Interviewer: The target is an NADH:ubiquinone oxidoreductase intermediate-associated protein 30 domain-containing protein from Mesangiospermae.

Target sequence: MQFDGFIDLEAYDTIALRIKGDGRCYISTIYTENWVNSPGQMEDNSWQSFVFVPKDNWYIAKIPLDHYLPTWRGNVIEAKLEMNPSRILGMSLSVNADGGVPGANSGPGDFKLEIDWIKALRTQ

Starting minibinder: MKVILPKGVKAYVERDKEDGKEYLDITYKDKKGNKYEFRIRLENFEEVQPENASPFEIMFKFEKQ

Computed backbone of the complex, before any changes:
């Protein structure tokens, strides 16, 4: 991750994205600072959730922060970890060619994702 | 800003004629002719970077509500 500083989302519980896509499933990743209680680990922590992007129309996807699962090298970690929402380094969106959720377009081929905005919300 | 891109990835800023807003367009065409595209409305983000090693991922830092 090449961004400086932190995004502090402690007051928020949801990520909202206004996106227009192709019916594929994308992966939303949040990167956070490494936790102090894991000495010797030098890589940022990552937290991932699938996001289905309908084709043809702008769509607002809402992903609760507690739906993001901790991952390491692309795999969900079985350990019970909690994201520190005050130490977010940044986010990414990536295509998942393997489908992700039932009904999503999958496999190799073209993709296009348009992103208008990403915001944090407090729904509760 | 100088951006280092993965081989074969192109990125450019353009102003859409219909809405007047600026977008970062990131495109890649693989050996089979498949086209991979991200299009991001720049004014809504604090920072956006193409992933240096992957045409499948876009990284960003957004402004909170």
């Amino acid at each position: 991750m090449q961004f400086d500083g932190f995004i502090d989302l402690e007051a928020y519980d949801t990520i909202a994205l206004r996106i227009k896509g192709d019916g594929r499933c994308y992966i939303s990743t949040i990167y956070t600072e490494n936790w102090v209680n894991s000495p010797g680990q030098m890589e940022d922590n990552s937290w991932q959730s699938f996001v289905f992007v309908p084709k043809d129309n702008w769509y607002i996807a809402k992903i609760p922060l507690d739906h993001y699962l901790p991952t390491w090298r692309g795999n969900v970690i079985e350990a019970k970890l909690e994201m520190n929402p005050s130490r977010i380094l940044g986010m990414s969106l990536s295509v998942n060619a393997d489908g992700g959720v039932p009904g999503a377009n999958s496999g190799p081929g073209d993709f296009k994702l348009e992103i208008d905005w990403i915001k944090a919300l407090r729904t509760q | 800003m100088k951006v280092i891109l993965p081989k074969g990835v192109k990125a450019y800023v353009e102003r859409d004629k219909e809405d007047g807003k600026e977008y970062l367009d990131i495109t890649y065409k693989d050996k089979k002719g498949n086209k991979y595209e991200f299009r991001i409305r720049l004014e809504n983000f604090e920072e956006v970077q193409p992933e240096n090693a992957s045409p499948f991922e876009i990284m960003f830092k957004f402004e909170k509500q």

Designer: All structures and binding effects here are computed, not measured.

Interviewer: The first variant makes the binder replacements R39H and E51K. R39 pairs its backbone with target L113 and I115 and forms a salt bridge with E114; E51 has no steady contact. Is it a stronger binder than the starting design?

Designer: No, it is predicted to be far weaker. No reliable complex emerges, and either replacement could be responsible.

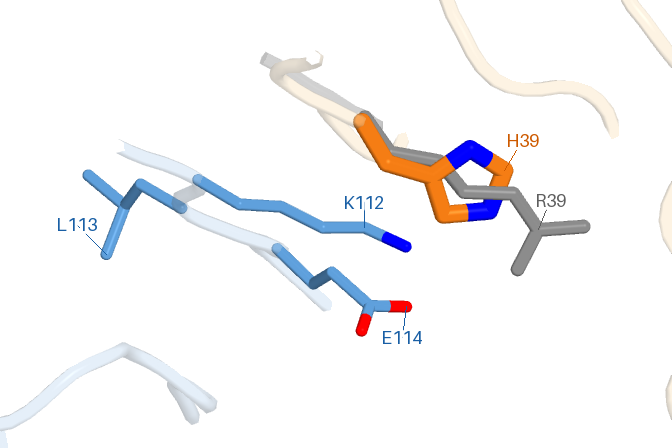
R39H on the earlier pose near target K112, L113 and E114, with the old side chain gray, the new one orange and target residues blue. Each close-up shows one of several predicted models, with close polar atoms joined by dashes; the discussion ignores those that don't recur across predictions.

Interviewer: Next come R39K, F56V and E57I. F56 rests against target V95, and E57 hydrogen-bonds to target Y31 and S92. Do they bring about stronger binding?

Designer: No, predicted binding weakens sharply, with no dependable pose. Isoleucine cannot make glutamate's side-chain hydrogen bonds, which may contribute.

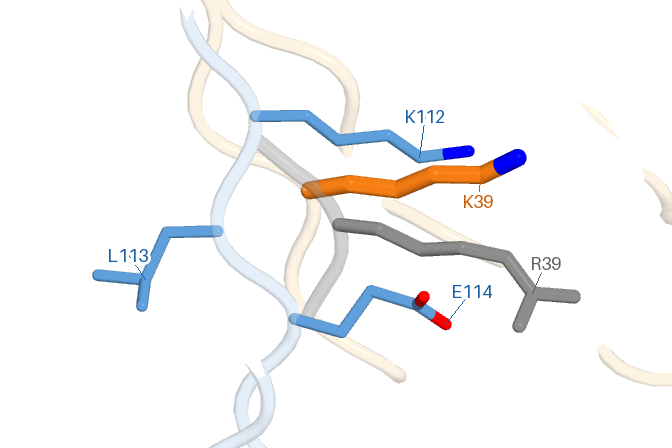
R39K beside target K112, L113 and E114.

Interviewer: Take E37I, R41K and E47G. E37 lies against target K112, R41 forms a salt bridge with target D116, and E47 has no regular partner. Does affinity rise or fall?

Designer: Predicted affinity falls steeply, and the binder's placement becomes uncertain. Lysine keeps the charge but may not reproduce arginine's reach, though the other replacements could also matter.

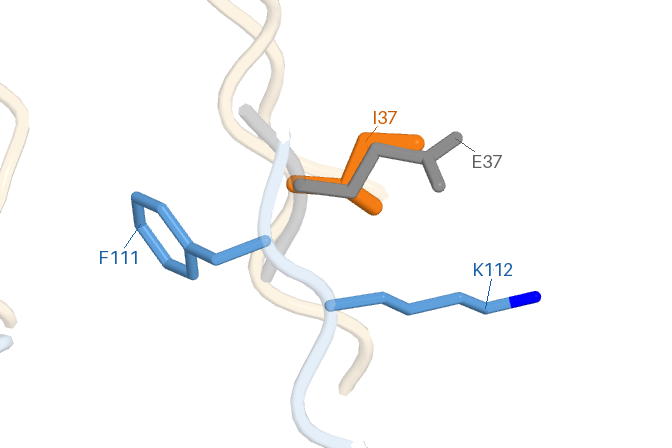
E37I beside target F111 and K112.

Interviewer: D25V, Q49L and P50I replace strand residues with no steady target contact. Is this variant stronger?

Designer: Yes, it is predicted to be stronger and becomes the best design so far. L49 now meets target F3, while V25 and I50 make no lasting contact. Binder E37 gains a salt bridge with target K112, although binder E47 approaches the like-charged target D4. Valine and isoleucine favor strands, so a steadier binder sheet may help, but no replacement can be credited alone.

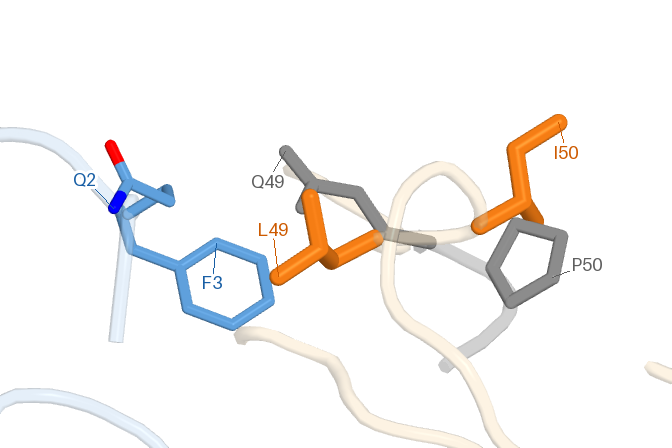
Q49L and P50I near target Q2 and F3.

Interviewer: On that design, do R41E and K61L strengthen binding? R41 pairs with target D116; K61 touches target F3 and I7 and hydrogen-bonds to the D4 backbone.

Designer: No, computed binding is much weaker, without a trustworthy pose. Glutamate would plausibly repel D116, and leucine cannot supply lysine's side-chain hydrogen bond.

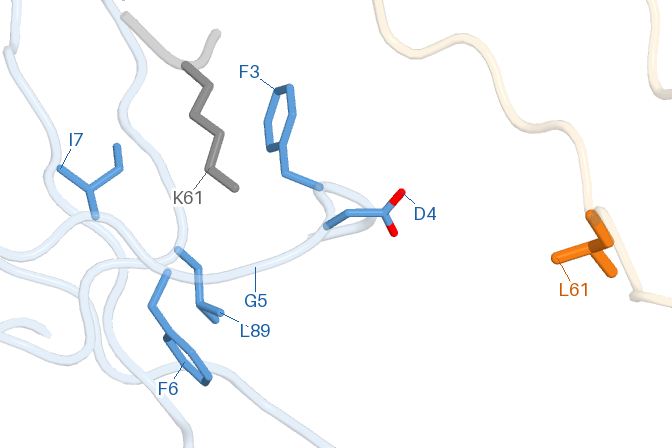
K61L on the earlier pose, near target F3 through I7 and L89.

Interviewer: Explain whether F38L with F56M gains or loses affinity. F38 contacts target F111 and L113, while F56 meets target V95 through both backbone and side chain.

Designer: Neither; predicted affinity is about the same, so the design stays unchanged. L38 retains only L113, and M56 only the backbone bond. The E37 salt bridge and L49 contact disappear, as does E47's unfavorable approach. Binder N34, K35 and Y36 gain contacts with target G109, D110 and V95, respectively, perhaps compensating.

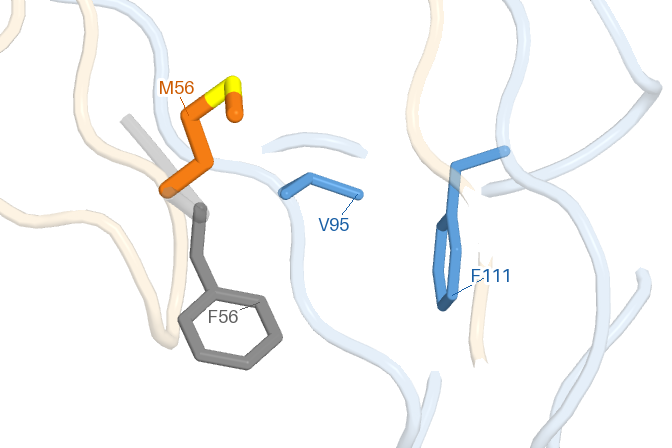
F56M beside target V95 and F111.

Interviewer: Now F45L and F62Y. F45 nestles against target I115, W117 and I118, and F62 against target L9, M91, I118 and K119. Is this a stronger binder?

Designer: No, it is predicted to be weaker. Neither new residue holds a steady contact, and binder E37's salt bridge and F38's contact with target F111 vanish. This largely nonpolar surface may suit phenylalanine better than a smaller leucine or a hydroxyl-bearing tyrosine.

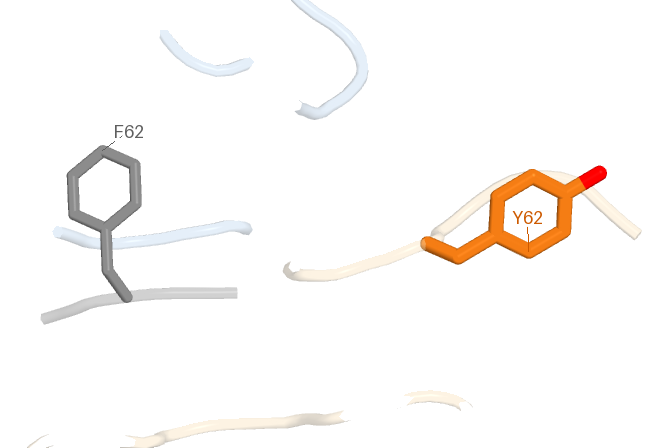
F62Y with the old binder laid onto the new pose, and no target residue near enough to draw.

Interviewer: Do I40T and N52D improve binding? I40 sits against target I115, while N52 has no stable partner.

Designer: No, modelled binding drops greatly, leaving the pose unresolved. A smaller, more polar threonine probably suits I115 poorly, though N52D may contribute.

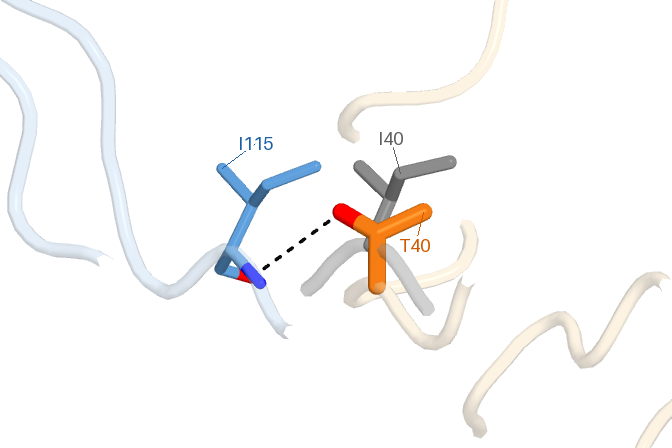
I40T beside target I115.

Interviewer: Consider R39K, R41K and I58H. The arginines pair with target E114 and D116, and I58 shares backbone hydrogen bonding with target L93. What happens to affinity?

Designer: A large loss is predicted, with no convincing complex. Both charges survive, so charge at those positions seems insufficient. Arginine's shape or the nonpolar side chain at 58 may matter.

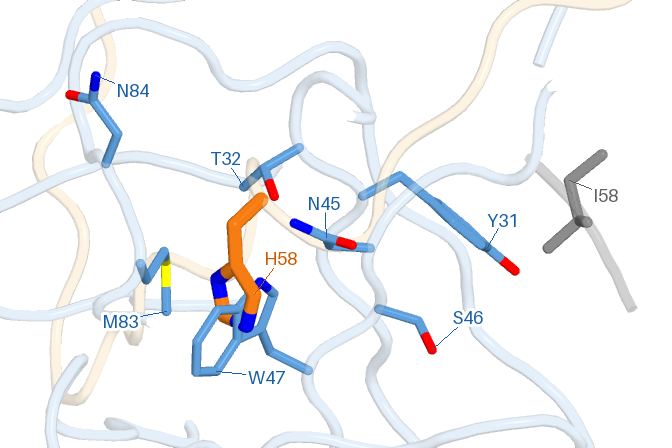
I58H on the earlier pose, with target residues including Y31, W47 and M83.

Interviewer: Is a variant with E37D, I40D and F56H stronger? The old residues touch target K112, I115 and V95, respectively.

Designer: No, it is expected to be far weaker, and no pose is reliable. Aspartate favors strands poorly, and at 40 it would put a charge against nonpolar I115. Either could contribute.

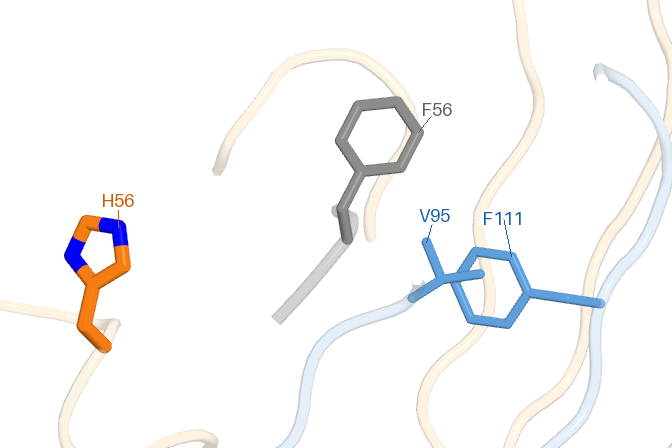
F56H on the earlier pose, near target V95 and F111.

Interviewer: Does E37D with F60A tighten binding? E37 has its salt bridge to target K112, and F60 covers target M91, S92, L93 and I118.

Designer: No, predicted binding weakens severely, with no settled arrangement. Alanine likely leaves a hollow where the ring sat, although shortening E37 could also hurt.

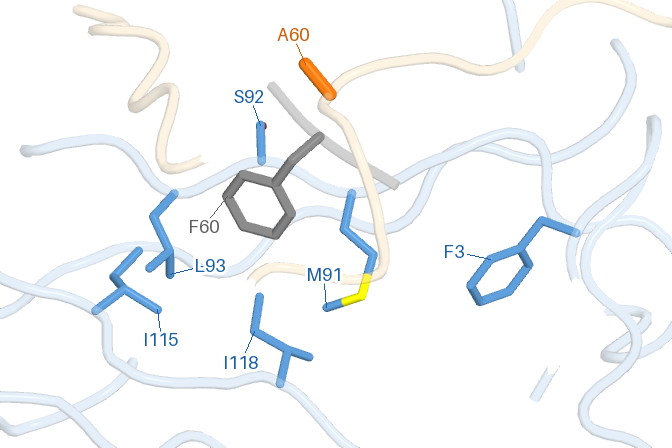
F60A among target F3, M91, S92, L93, I115 and I118.

Interviewer: What about K32E with R39H? K32 is a loop residue without steady contact, and R39 still has its salt bridge to target E114. Is affinity gained or lost?

Designer: It gains predicted affinity, making this the best design so far. H39 keeps the backbone bonds to target L113 and I115 and touches E114 without a salt bridge; E32 has no regular partner. Binder E37 loses its salt bridge, F60 leaves target S92, and E47 moves away from target D4. These contacts don't clearly explain the gain. Since histidine is tolerated here, the first variant's loss may reflect E51K or the different background.

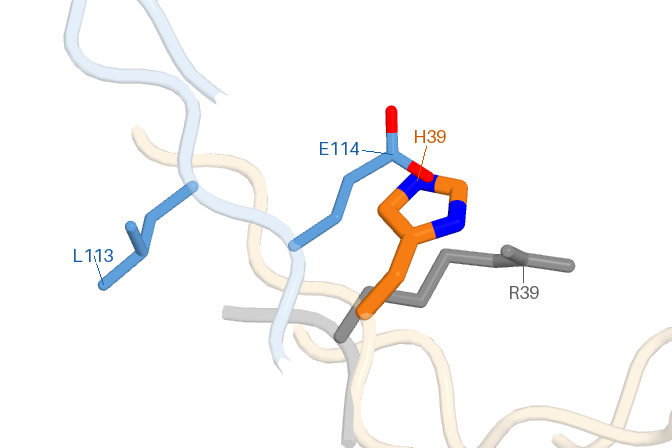
R39H beside target L113 and E114.

Interviewer: Building on that, take E37I, R41K and E46L. E37 touches target K112, R41 pairs with target D116, and E46 has no lasting contact. Is it stronger?

Designer: No, far weaker in the prediction, with the pose again uncertain. E37I and R41K have now shared two large losses, which casts suspicion on the pair without separating them.

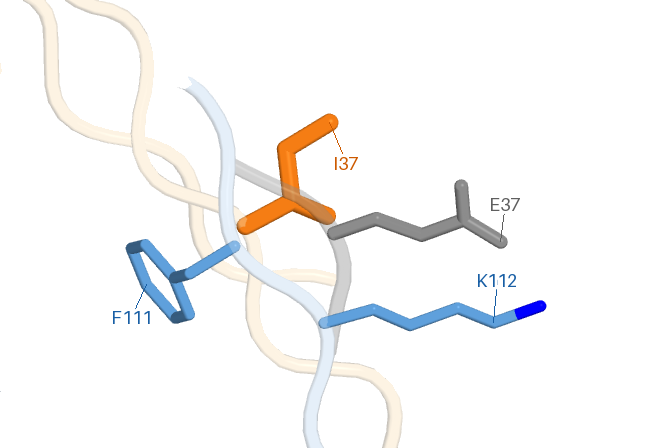
E37I near target F111 and K112.

Interviewer: Do F56Y and I58P give stronger binding? The old residues make backbone hydrogen bonds with target V95 and L93, respectively, and F56 also leans on V95.

Designer: No, computed binding falls sharply, and no credible complex forms. Proline lacks a backbone NH and disrupts strands, so it is the likelier cause.

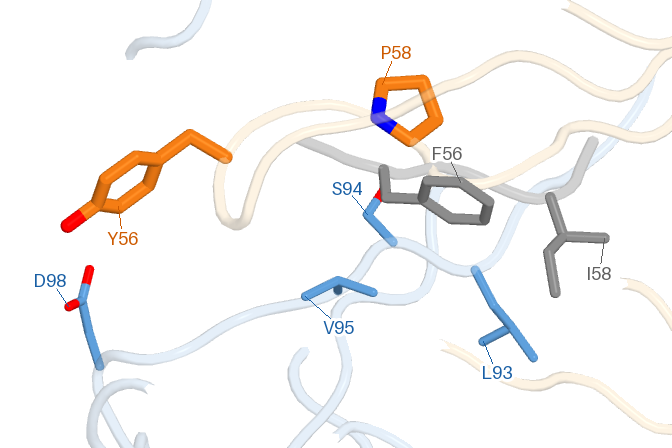
I58P and F56Y on the earlier pose, near target L93, S94, V95 and D98.

Interviewer: Explain how E47V with I58T affects affinity. E47 has no steady partner, and I58 holds target L93 only through its backbone.

Designer: It loses much of its predicted affinity and has no dependable pose. Threonine could keep the backbone bonding, so the contacts don't explain this. Isoleucine may support the binder's own fold.

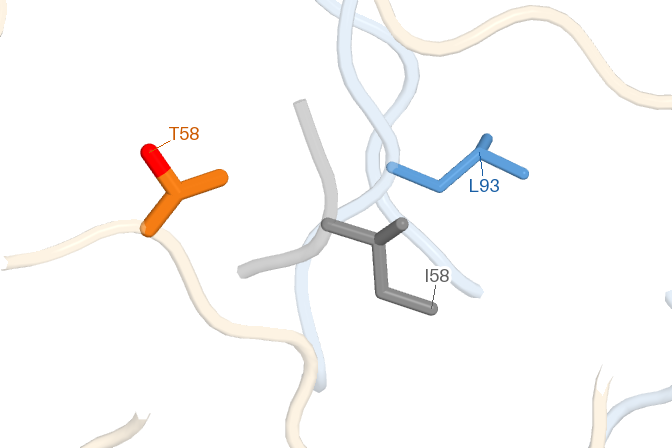
I58T beside target L93.

Interviewer: Is E46G with I58R stronger? Loop residue E46 makes no regular contact, while I58 pairs with target L93.

Designer: No, it is predicted to be much weaker, with no clear placement. Every variant replacing I58 has fared badly, suggesting its side chain matters, though each carried other replacements.

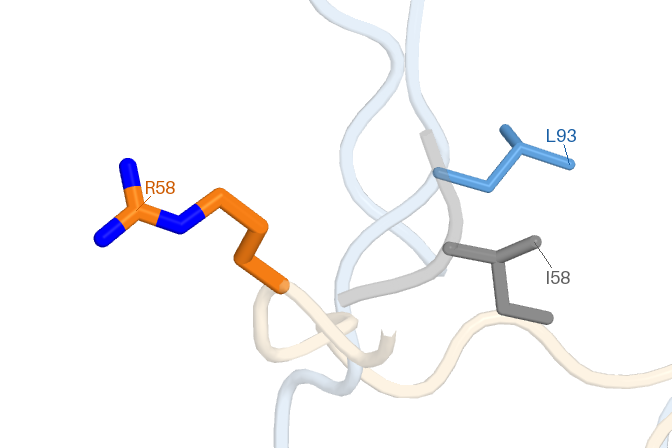
I58R beside target L93.

Interviewer: Do Y12E and F56Y strengthen binding? Binder Y12 has no steady target contact, and F56 sits against target V95.

Designer: Yes, stronger binding is predicted, and both are kept. Y56 preserves the packing and backbone bond with V95, while E12 finds no steady partner, so the contacts don't explain the gain. Tolerance of tyrosine here does point further toward proline in the earlier F56Y variant.

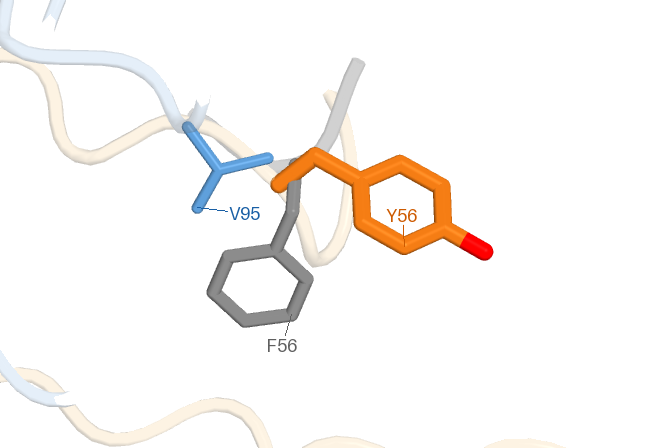
F56Y beside target V95.

Interviewer: Which design is best overall?

Designer: That one, predicted to bind far better than the start, with a confidently modelled interface. It carries Y12E, D25V, K32E, R39H, Q49L, P50I and F56Y.

Final sequence: MKVILPKGVKAEVERDKEDGKEYLVITYKDKEGNKYEFHIRLENFEEVLIENASPYEIMFKFEKQ

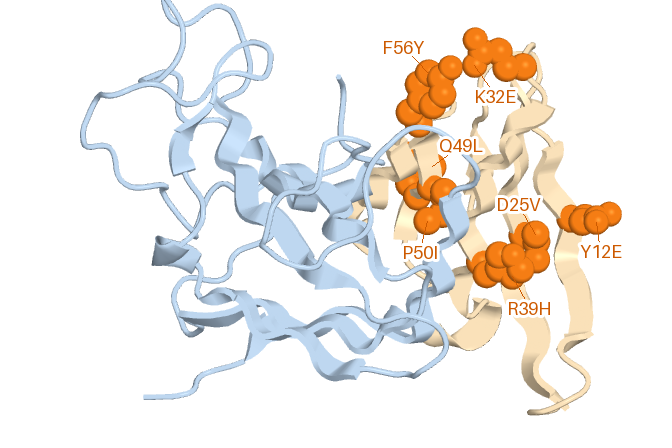
The final complex, with the target pale blue, the binder pale orange and side chains that differ from the start as orange spheres.

Interviewer: What does this target want from a binder?

Designer: The predictions favor backbone pairing along two target strands: binder K35, E37, H39 and R41 with target F111, L113 and I115, and binder Y56, I58 and F60 with target V95, L93 and M91.

Around that framework they favor nonpolar side chains: I40 against target I115, F45 against W117 and I118, F60 against L93 and I118, phenylalanine at 62 and isoleucine at 58. The favored polar partners are binder R41 and N44 for target D116, E57 for target Y31 and S92, and E37 beside target K112. Position 39 can do without a salt bridge, and 56 accepts tyrosine or, alongside L38, methionine.

They argue against proline in the pairing strands, polar replacements at 40 or 58, shrinking F45 or F60, and replacing E37 or R41, even conservatively. Because replacements always came in groups, these individual preferences remain inferences.